Our starting design is a minibinder of 67 residues, modelled as three helices lying against an archaeal tRNA(adenine(34)) deaminase, an enzyme that converts adenosine to inosine in tRNA.

Here is the target sequence: MSDPGFDAFDHDAHMRRAFDLAREATERGDEPFGSVLVRDDAVVAAESNRIVTEDDVRRHPELHLAYRACRETSPAERAETVMYTSTEPCPMCAGGMARAGFGRVVYSVGGGEIAEFTGREPSVRSAEILEGITEVVGPVLNDEGRAVHEAFGW

And here is the starting binder: DDELLRELPFDESSYRFVRILREFPQTDDQFWRAMDAFIDELQARGGRLTLRTLAELRAVAEEIARQ

Computed backbone of the complex, before any changes:
Amino acid sequence: MSDPGFDAFDHDAHMRRAFDLAREATERGDEPFGSVLVRDDAVVAAESNRIVTEDDVRRHPELHLAYRACRETSPAERAETVMYTSTEPCPMCAGGMARAGFGRVVYSVGGGEIAEFTGREPSVRSAEILEGITEVVGPVLNDEGRAVHEAFGW
Amino acid sequence: DDELLRELPFDESSYRFVRILREFPQTDDQFWRAMDAFIDELQARGGRLTLRTLAELRAVAEEIARQ
């Protein structure tokens, strides 16, 4: 398939939408994660983290968006879709995203950085899980993404 | 499979996750049912998935599949 024109998308605007979703999550009492799906440079789906407030690990925004995409769109549509996410997907989310087959994921805060903020042990990078399936790009707007985590205060 | 897993230097959750990825279920519904079951067990144990290695886990999954 030809390049869907991902480089021409307004990735800064879409990433800032993900930051807003991450802040919305913290206002509810959830950890600060937010993600959007973009096709043809338009946001087609958005999620903020709801793991704590819904008591459901499935409510990672990346994982939930991958699940929704598999139910609502075709493989071809997913290949033309970019996920913008405030934090690099964890391995579980990357597994669901591999099934969805998004064309690209763009993150702001990397897996090593989130491990430092949280004090949790680092996992393999999402690019290992998504190799050959989804292009992983980042960091983008890293200072702004880190500010969301700094304000949360892990 | 459980007995072999108890003797390995990585946890059962990491192995189960890698198996879901390797098996590549035929349909999206089959995949998400497997993920749901995995997540239910992970959440019941209060655990987090920390996947420290992928290549070794894939190799173990392949060895078990040959049996």
């Amino acid at each position: 398939m030809s390049d869907p024109g991902f480089d021409a998308f307004d990735h800064d605007a879409h990433m800032r939408r993900a930051f807003d979703l991450a802040r919305e999550a913290t206002e509810r009492g959830d950890e600060p994660f937010g993600s959007v799906l973009v096709r043809d440079d338009a946001v087609v789906a958005a999620e903020s983290n709801r793991i704590v407030t819904e008591d459901d690990v499935r409510r990672h925004p990346e994982l939930h968006l991958a699940y929704r995409a598999c139910r609502e769109t075709s493989p071809a549509e997913r290949a033309e879709t970019v996920m913008y996410t405030s934090t690099e997907p964890c391995p579980m989310c990357a597994g669901g995203m591999a099934r969805a087959g998004f064309g690209r994921v763009v993150y702001s805060v990397g897996g090593g950085e989130i491990a430092e903020f949280t004090g949790r042990e680092p996992s393999v990078r999402s690019a290992e899980i998504l190799e050959g399936i989804t292009e992983v790009v980042g960091p983008v707007l890293n200072d702004e993404g880190r500010a969301v985590h700094e304000a949360f205060g892990w | 499979d459980d007995e072999l897993l108890r003797e390995l230097p990585f946890d059962e959750s990491s192995y189960r996750f890698v198996r879901i990825l390797r098996e590549f279920p035929q349909t999206d519904d089959q995949f998400w049912r497997a993920m749901d079951a995995f997540i239910d067990e992970l959440q019941a144990r209060g655990g987090r998935l920390t996947l420290r290695t992928l290549a070794e886990l894939r190799a173990v999954a392949e060895e078990i599949a040959r049996q």

Every structure is computed, and every effect on binding is a judgment drawn from how a prediction model rates the interface, with nothing measured.

The binder's second helix supplies much of the contact. Its Phe31 rests on target Gly96 and Arg99, its Trp32 lies across a helical patch around target Tyr67, and its Ile39 meets target Val57, Arg58 and Met92. Acidic residues flank them: Asp28 pairs with target Arg78 and Arg99, and Asp36 and Asp40 with target Arg58. The first and third helices add contacts around target Pro91. Each candidate is made from, and compared with, the best design so far, which we call the reference.

We begin with isoleucine in place of Thr27, in the binder loop just before the second helix, and the candidate ranks far worse. Thr27 has a backbone hydrogen bond to target Arg99, whereas the mutant cannot be placed on the target with confidence. Isoleucine has the same backbone, so the side chain presumably matters indirectly, perhaps because threonine's hydroxyl caps the start of the helix.

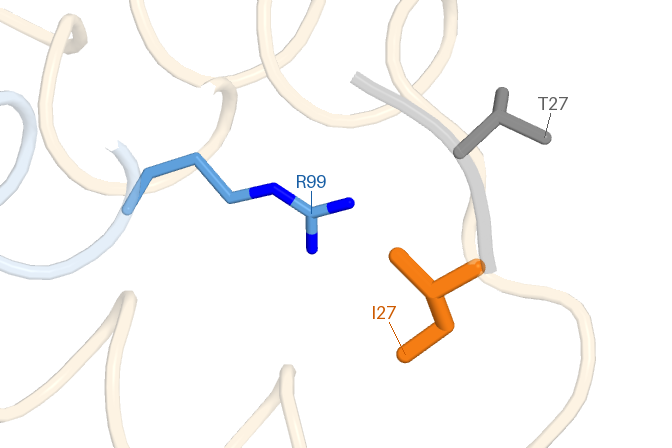
Isoleucine in place of Thr27 is overlaid on the earlier pose near target Arg99, with the old side chain gray, the new one orange and the target blue. The close-ups each come from a single predicted structure, whose polar contacts are dashed; a bond that most other predictions lack is treated as absent in the text.

Next come asparagine in place of Arg45, in the second helix, and serine in place of Thr50, in the following loop. The ranking hardly moves. Neither original residue has a lasting contact, and Ser50 only grazes target Ser123. Binder Phe24 gains a contact with target Arg99, without evident benefit.

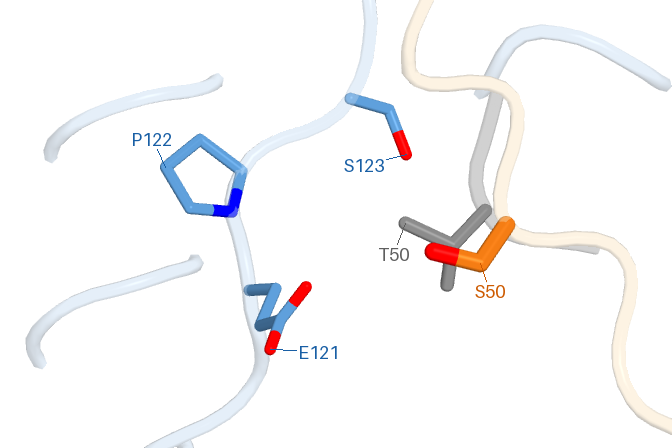
Serine in place of Thr50 appears with target Glu121, Pro122 and Ser123.

Tryptophan in place of Thr27 brings a large predicted loss. Again, a design with a backbone bond to target Arg99 gives way to one with no reliable pose. Two differently shaped, bulkier hydrophobic residues have now fared alike, suggesting that this turn needs something small and polar.

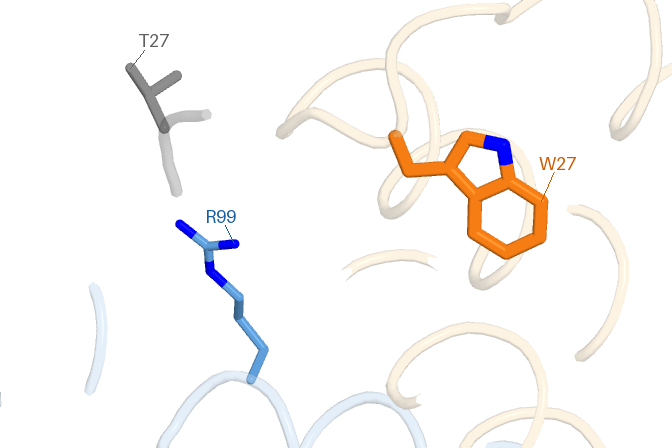
Tryptophan in place of Thr27 is overlaid on the earlier pose beside target Arg99.

With proline in place of Phe31, in the second helix, the candidate is predicted to bind far worse. The ring had covered target Gly96 and Arg99, and now no convincing complex emerges. Proline removes that flat surface and lacks the backbone hydrogen that helices use, so both packing and local structure may suffer.

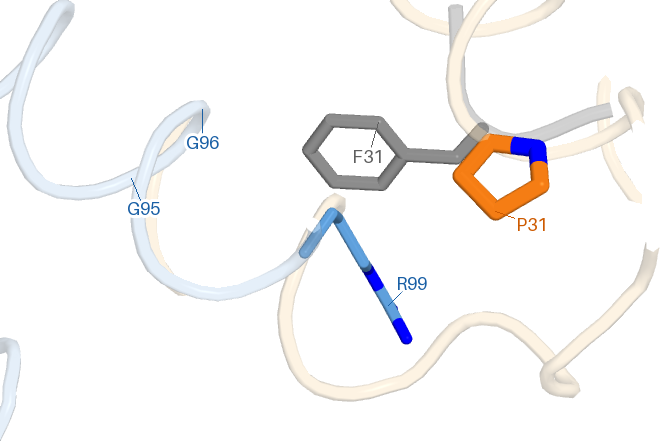
Proline in place of Phe31 is shown with target Gly95, Gly96 and Arg99.

On the same helix, valine in place of Trp32 comes together with arginine in place of Gln43. This candidate ranks far lower. Trp32 had spanned target Leu63, Ala66, Tyr67, Cys70 and Gly96, while Gln43 had hydrogen bonded to target Asp55 and Val57. The mutant's placement is uncertain. Losing the broad indole is a plausible cause, but we cannot separate the two mutations.

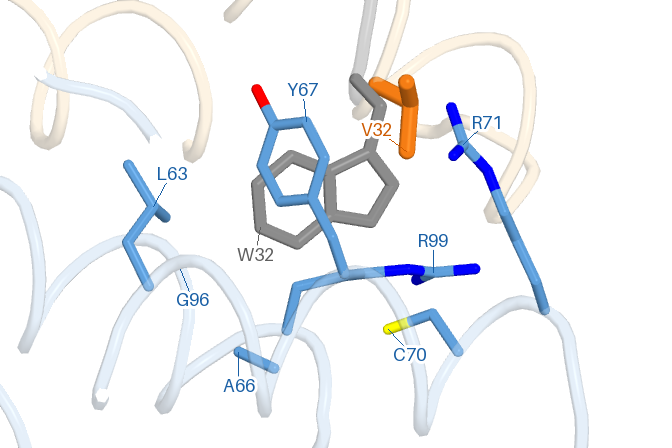
Valine in place of Trp32 is drawn with target residues including Leu63, Ala66, Tyr67 and Cys70.

In the third helix, phenylalanine in place of Leu51 makes a poorer predicted binder. Both residues lie against target Pro91 and Val124, and both keep a hydrogen bond between their backbone and that of Val124. The ring may fit less comfortably, but the contacts do not explain the loss.

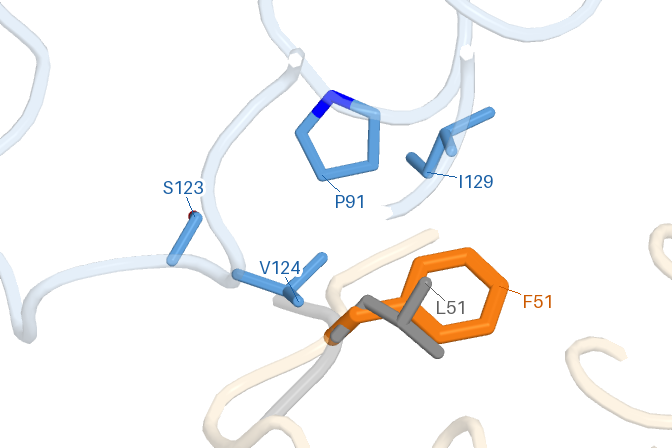
Phenylalanine in place of Leu51 appears among target Pro91, Ser123, Val124 and Ile129.

One position along, histidine in place of Arg52 ranks about level with the reference. Arginine only brushes target Glu121, Pro122 and Val124, while histidine rests on Glu121 and hydrogen bonds to the backbone of Pro122. Added contacts, then, need not amount to a predicted gain.

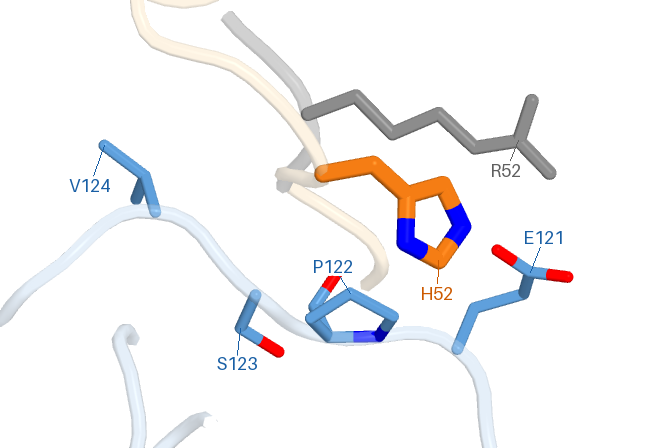
Histidine in place of Arg52 is shown beside target Glu121 through Val124.

Leucine in place of Glu7, in a loop near the binder's beginning, leaves predicted binding essentially unchanged. Neither side chain holds a contact with the target, which may be why removing the charge matters so little. The starting design is still our reference.

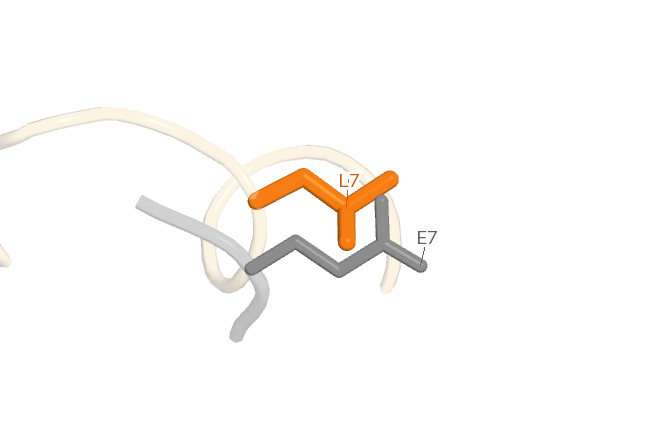
Leucine in place of Glu7 is shown, with no target residue near enough to draw.

Leucine in place of Arg22, in the first helix, ranks better and becomes the reference. Neither residue touches the target consistently here, so direct contacts offer no explanation. One possibility is that shedding a positive charge helps against a target face rich in arginine.

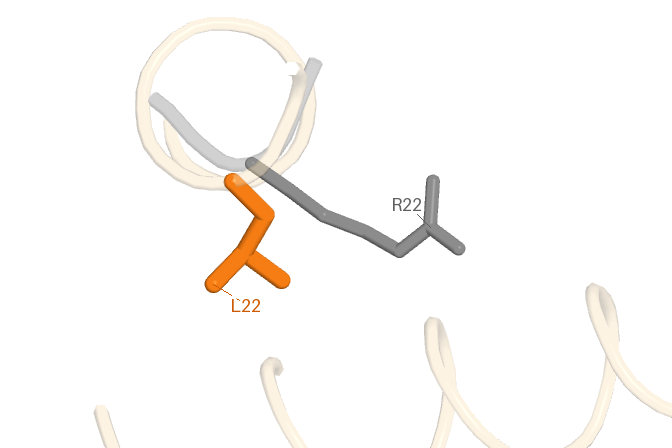
Leucine in place of Arg22 is shown, with no target residue within drawing range.

Beside it, alanine in place of Leu21 gives a predicted gain, and we carry it forward with Leu22. Leu21 had leaned on target Gly95; alanine gives up that contact, and the binder shifts. Binder Phe17 leaves target Pro91 and Met92, and binder Pro25 loses its backbone bond to target Arg99. In exchange, binder Asp11 and Ser14 reach target Pro91, and binder Phe10 reaches target Met92. The smaller side chain seems to let the first helix settle differently.

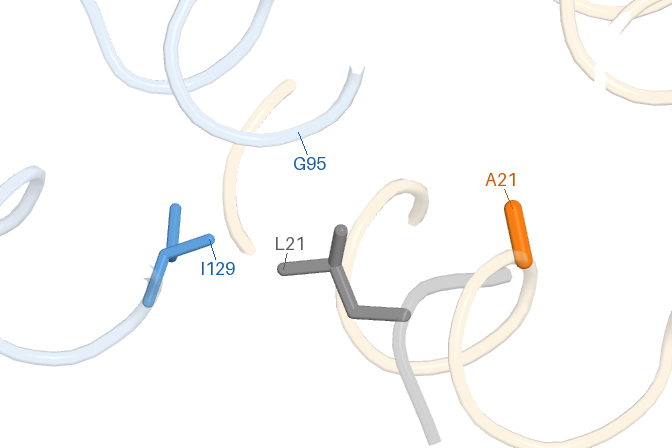
Alanine in place of Leu21 appears with target Gly95 and Ile129.

Back in the second helix, isoleucine in place of Phe31 ranks far worse. In this reference the ring covers target Gly95, Gly96 and Arg99. Isoleucine keeps only Arg99, and binder Val18 also loses touch with target Ile129. Glycines leave the target's helical backbone exposed, and a flat ring probably covers it in a way that a shorter, branched side chain cannot.

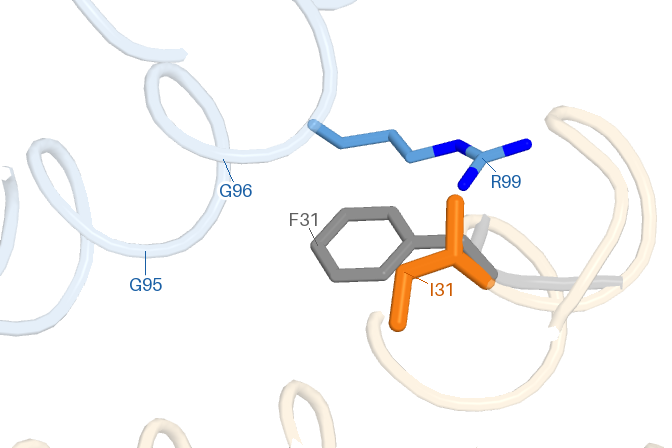
Isoleucine in place of Phe31 is drawn with target Gly95, Gly96 and Arg99.

Now take alanine in place of Phe10, in the first helix, with alanine in place of Pro25, in the loop after it. The pair is predicted to bind better, and both join the reference. Position 10 gives up its contact with target Met92, while position 25 goes from skimming target Arg99 to forming a backbone hydrogen bond with it. Releasing proline's constraint may let the loop recover that bond, although neither mutation can be credited alone.

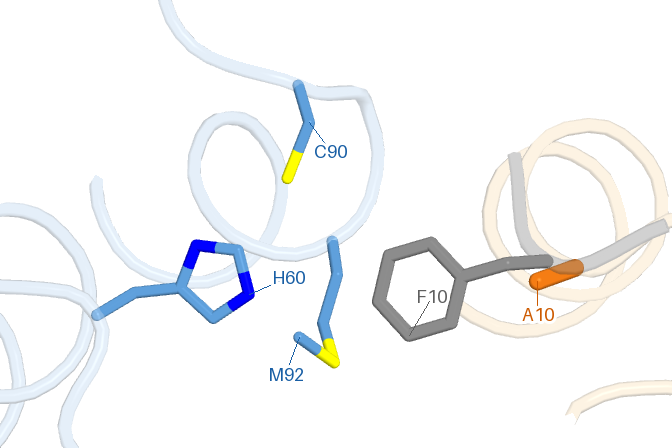
Alanine in place of Phe10 is shown with target His60, Cys90 and Met92.

Asparagine in place of Ser14, in the first helix, combined with glutamine in place of Phe31, yields a far poorer predicted binder. Ser14 had nestled against target Pro91 and Met92, and Phe31 against the target's glycine pair and Arg99; afterwards there is no dependable pose. This fits a need for the ring at position 31, though crowding at position 14 could contribute.

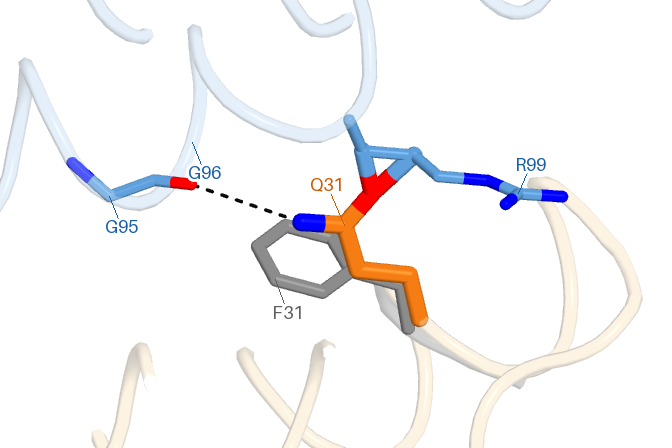
Glutamine in place of Phe31 appears beside target Gly95, Gly96 and Arg99.

Valine in place of Leu51 makes no appreciable difference to the ranking. This third-helix position touched the target in the starting design, but it no longer does so steadily, with either leucine or valine. The earlier phenylalanine was tried before the binder shifted, so a position's sensitivity may depend on the pose as well as the substitute.

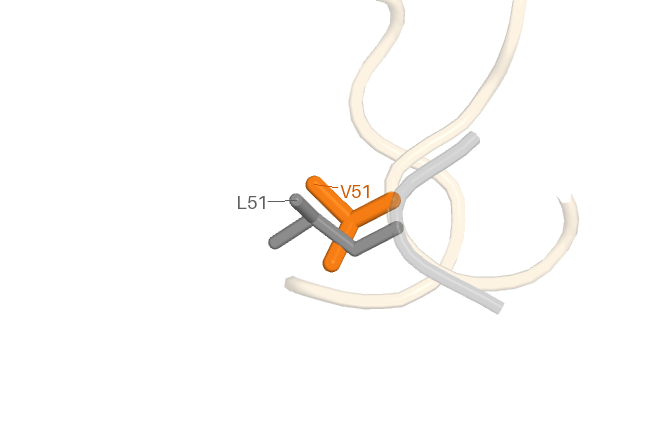
Valine in place of Leu51 is shown, with no target residue close enough to include.

With tyrosine in place of Ile39, in the second helix, we get a large predicted loss. Isoleucine fits among target Val57, Arg58 and Met92. Tyrosine keeps the latter two but trades Val57 for target Leu63. The likely reading is that this site suits a compact aliphatic group better than a long ring with a polar tip.

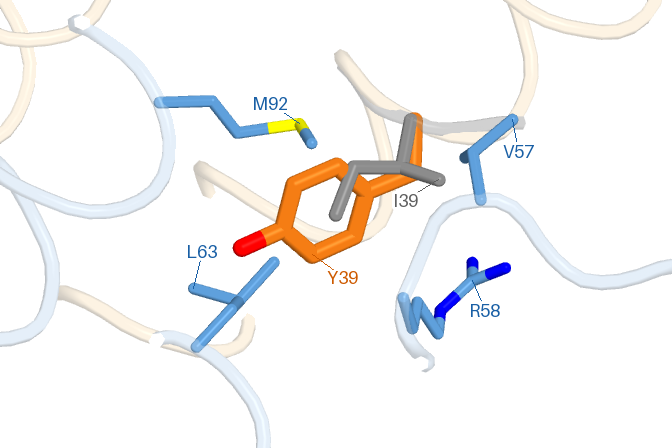
Tyrosine in place of Ile39 is drawn among target Val57, Arg58, Leu63 and Met92.

Glutamate in place of Ala10 ranks much the same as the reference. Alanine has no lasting contact, and glutamate makes only a glancing one with target Met92, so this first-helix position appears tolerant. Alanine stays.

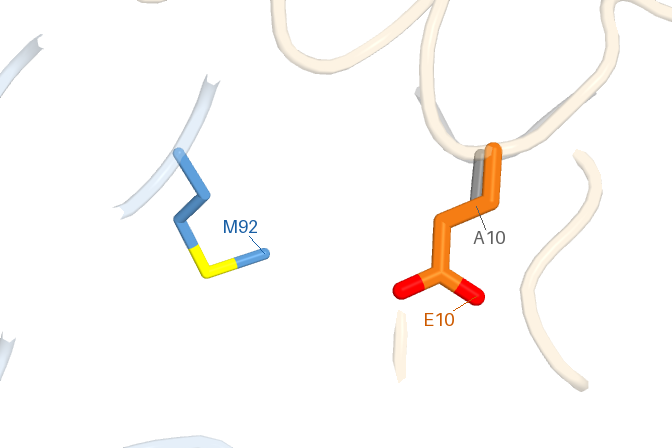
Glutamate in place of Ala10 appears near target Met92.

Another candidate has arginine in place of Gln26, in the loop between the first two helices, and valine in place of Ala37, in the second helix. Predicted binding holds about steady. Position 26 remains at the fringe of target Arg99, and position 37 engages the target with neither residue, so the interface is probably little disturbed.

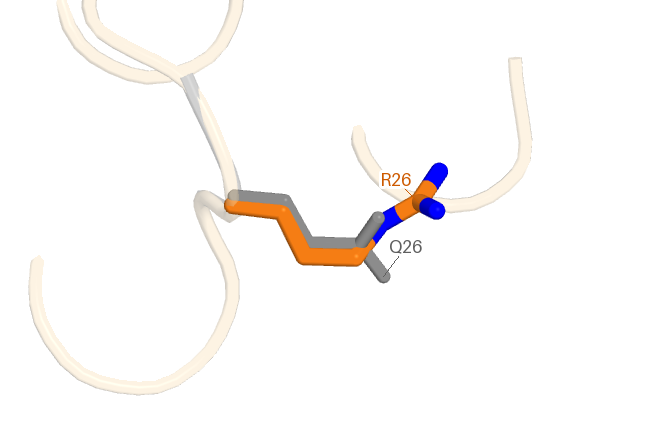
Arginine in place of Gln26 is shown, with no target residue near enough to appear.

In the first helix, leucine in place of Val18 together with glutamine in place of Leu22 ranks far lower. Val18 touches target Gly95 and Ile129, and leucine retains only Gly95. Leu22, which had no stable contact when introduced, by now rests on target Ala98 and Arg99, and glutamine retains only Arg99. Target Arg125 also loses its salt bridge with binder Glu12 and its packing with binder Tyr15, which picks up target Val124. The backbone bond to target Arg99 passes from binder Ala25 to Thr27. The helix seems to be seated less well, and either mutation could be responsible.

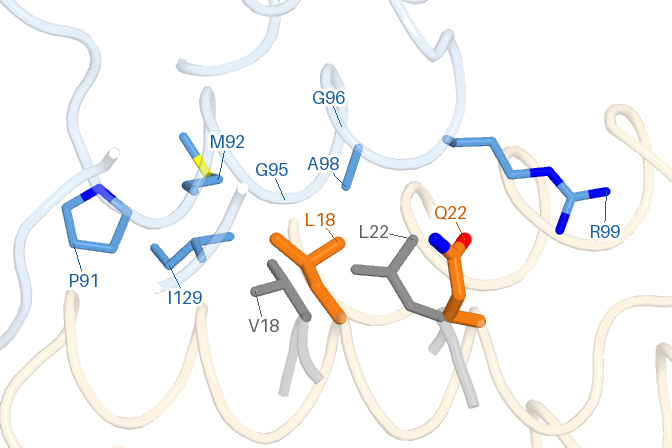
Leucine in place of Val18 and glutamine in place of Leu22 appear with target residues including Gly95, Ala98, Arg99 and Ile129.

The best design overall therefore carries leucine in place of Arg22 and alanine in place of each of Phe10, Leu21 and Pro25. It ranks far higher than the start, and its interface is predicted with confidence.

Its sequence is: DDELLRELPADESSYRFVRIALEFAQTDDQFWRAMDAFIDELQARGGRLTLRTLAELRAVAEEIARQ

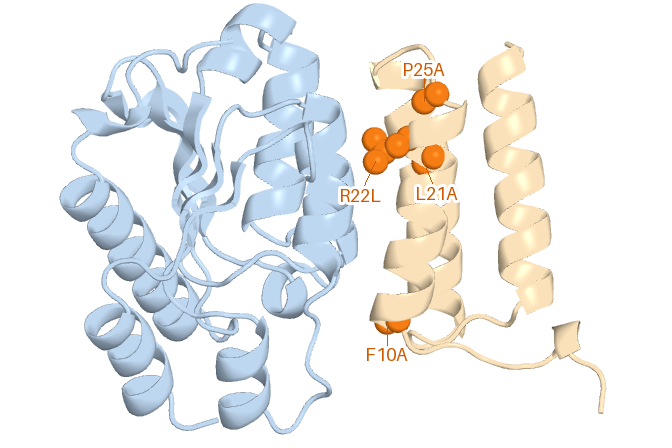
The whole final complex shows the target in pale blue and the binder in pale orange, with side chains that differ from the start as orange spheres.

So what does this target want? The predictions favor a second helix with a flat aromatic ring at binder position 31, over target Gly95 and Gly96, and a compact aliphatic residue at 39, against target Val57 and Met92. They retain broad Trp32 against the target helix bearing Tyr67, and polar Gln43 at the backbone of target Val57, though those two were only changed together. Binder Asp28, Asp36, Asp40 and Glu12 answer the target's arginines, a role seen in the models but untested by mutation.

On the first helix, the favored arrangement has a small residue at 21, Val18 against target Ile129, and Leu22 against target Ala98 and Arg99. Binder Asp11 and Ser14 sit at target Pro91, and binder Tyr15 hydrogen bonds to target Arg125 and Glu128. In the binder's connecting loop, the predictions favor threonine at 27 and a backbone able to reach target Arg99. They argue against bulky hydrophobic residues at 27, losing the ring at 31, tyrosine at 39, and pairing a longer residue at 18 with a polar one at 22.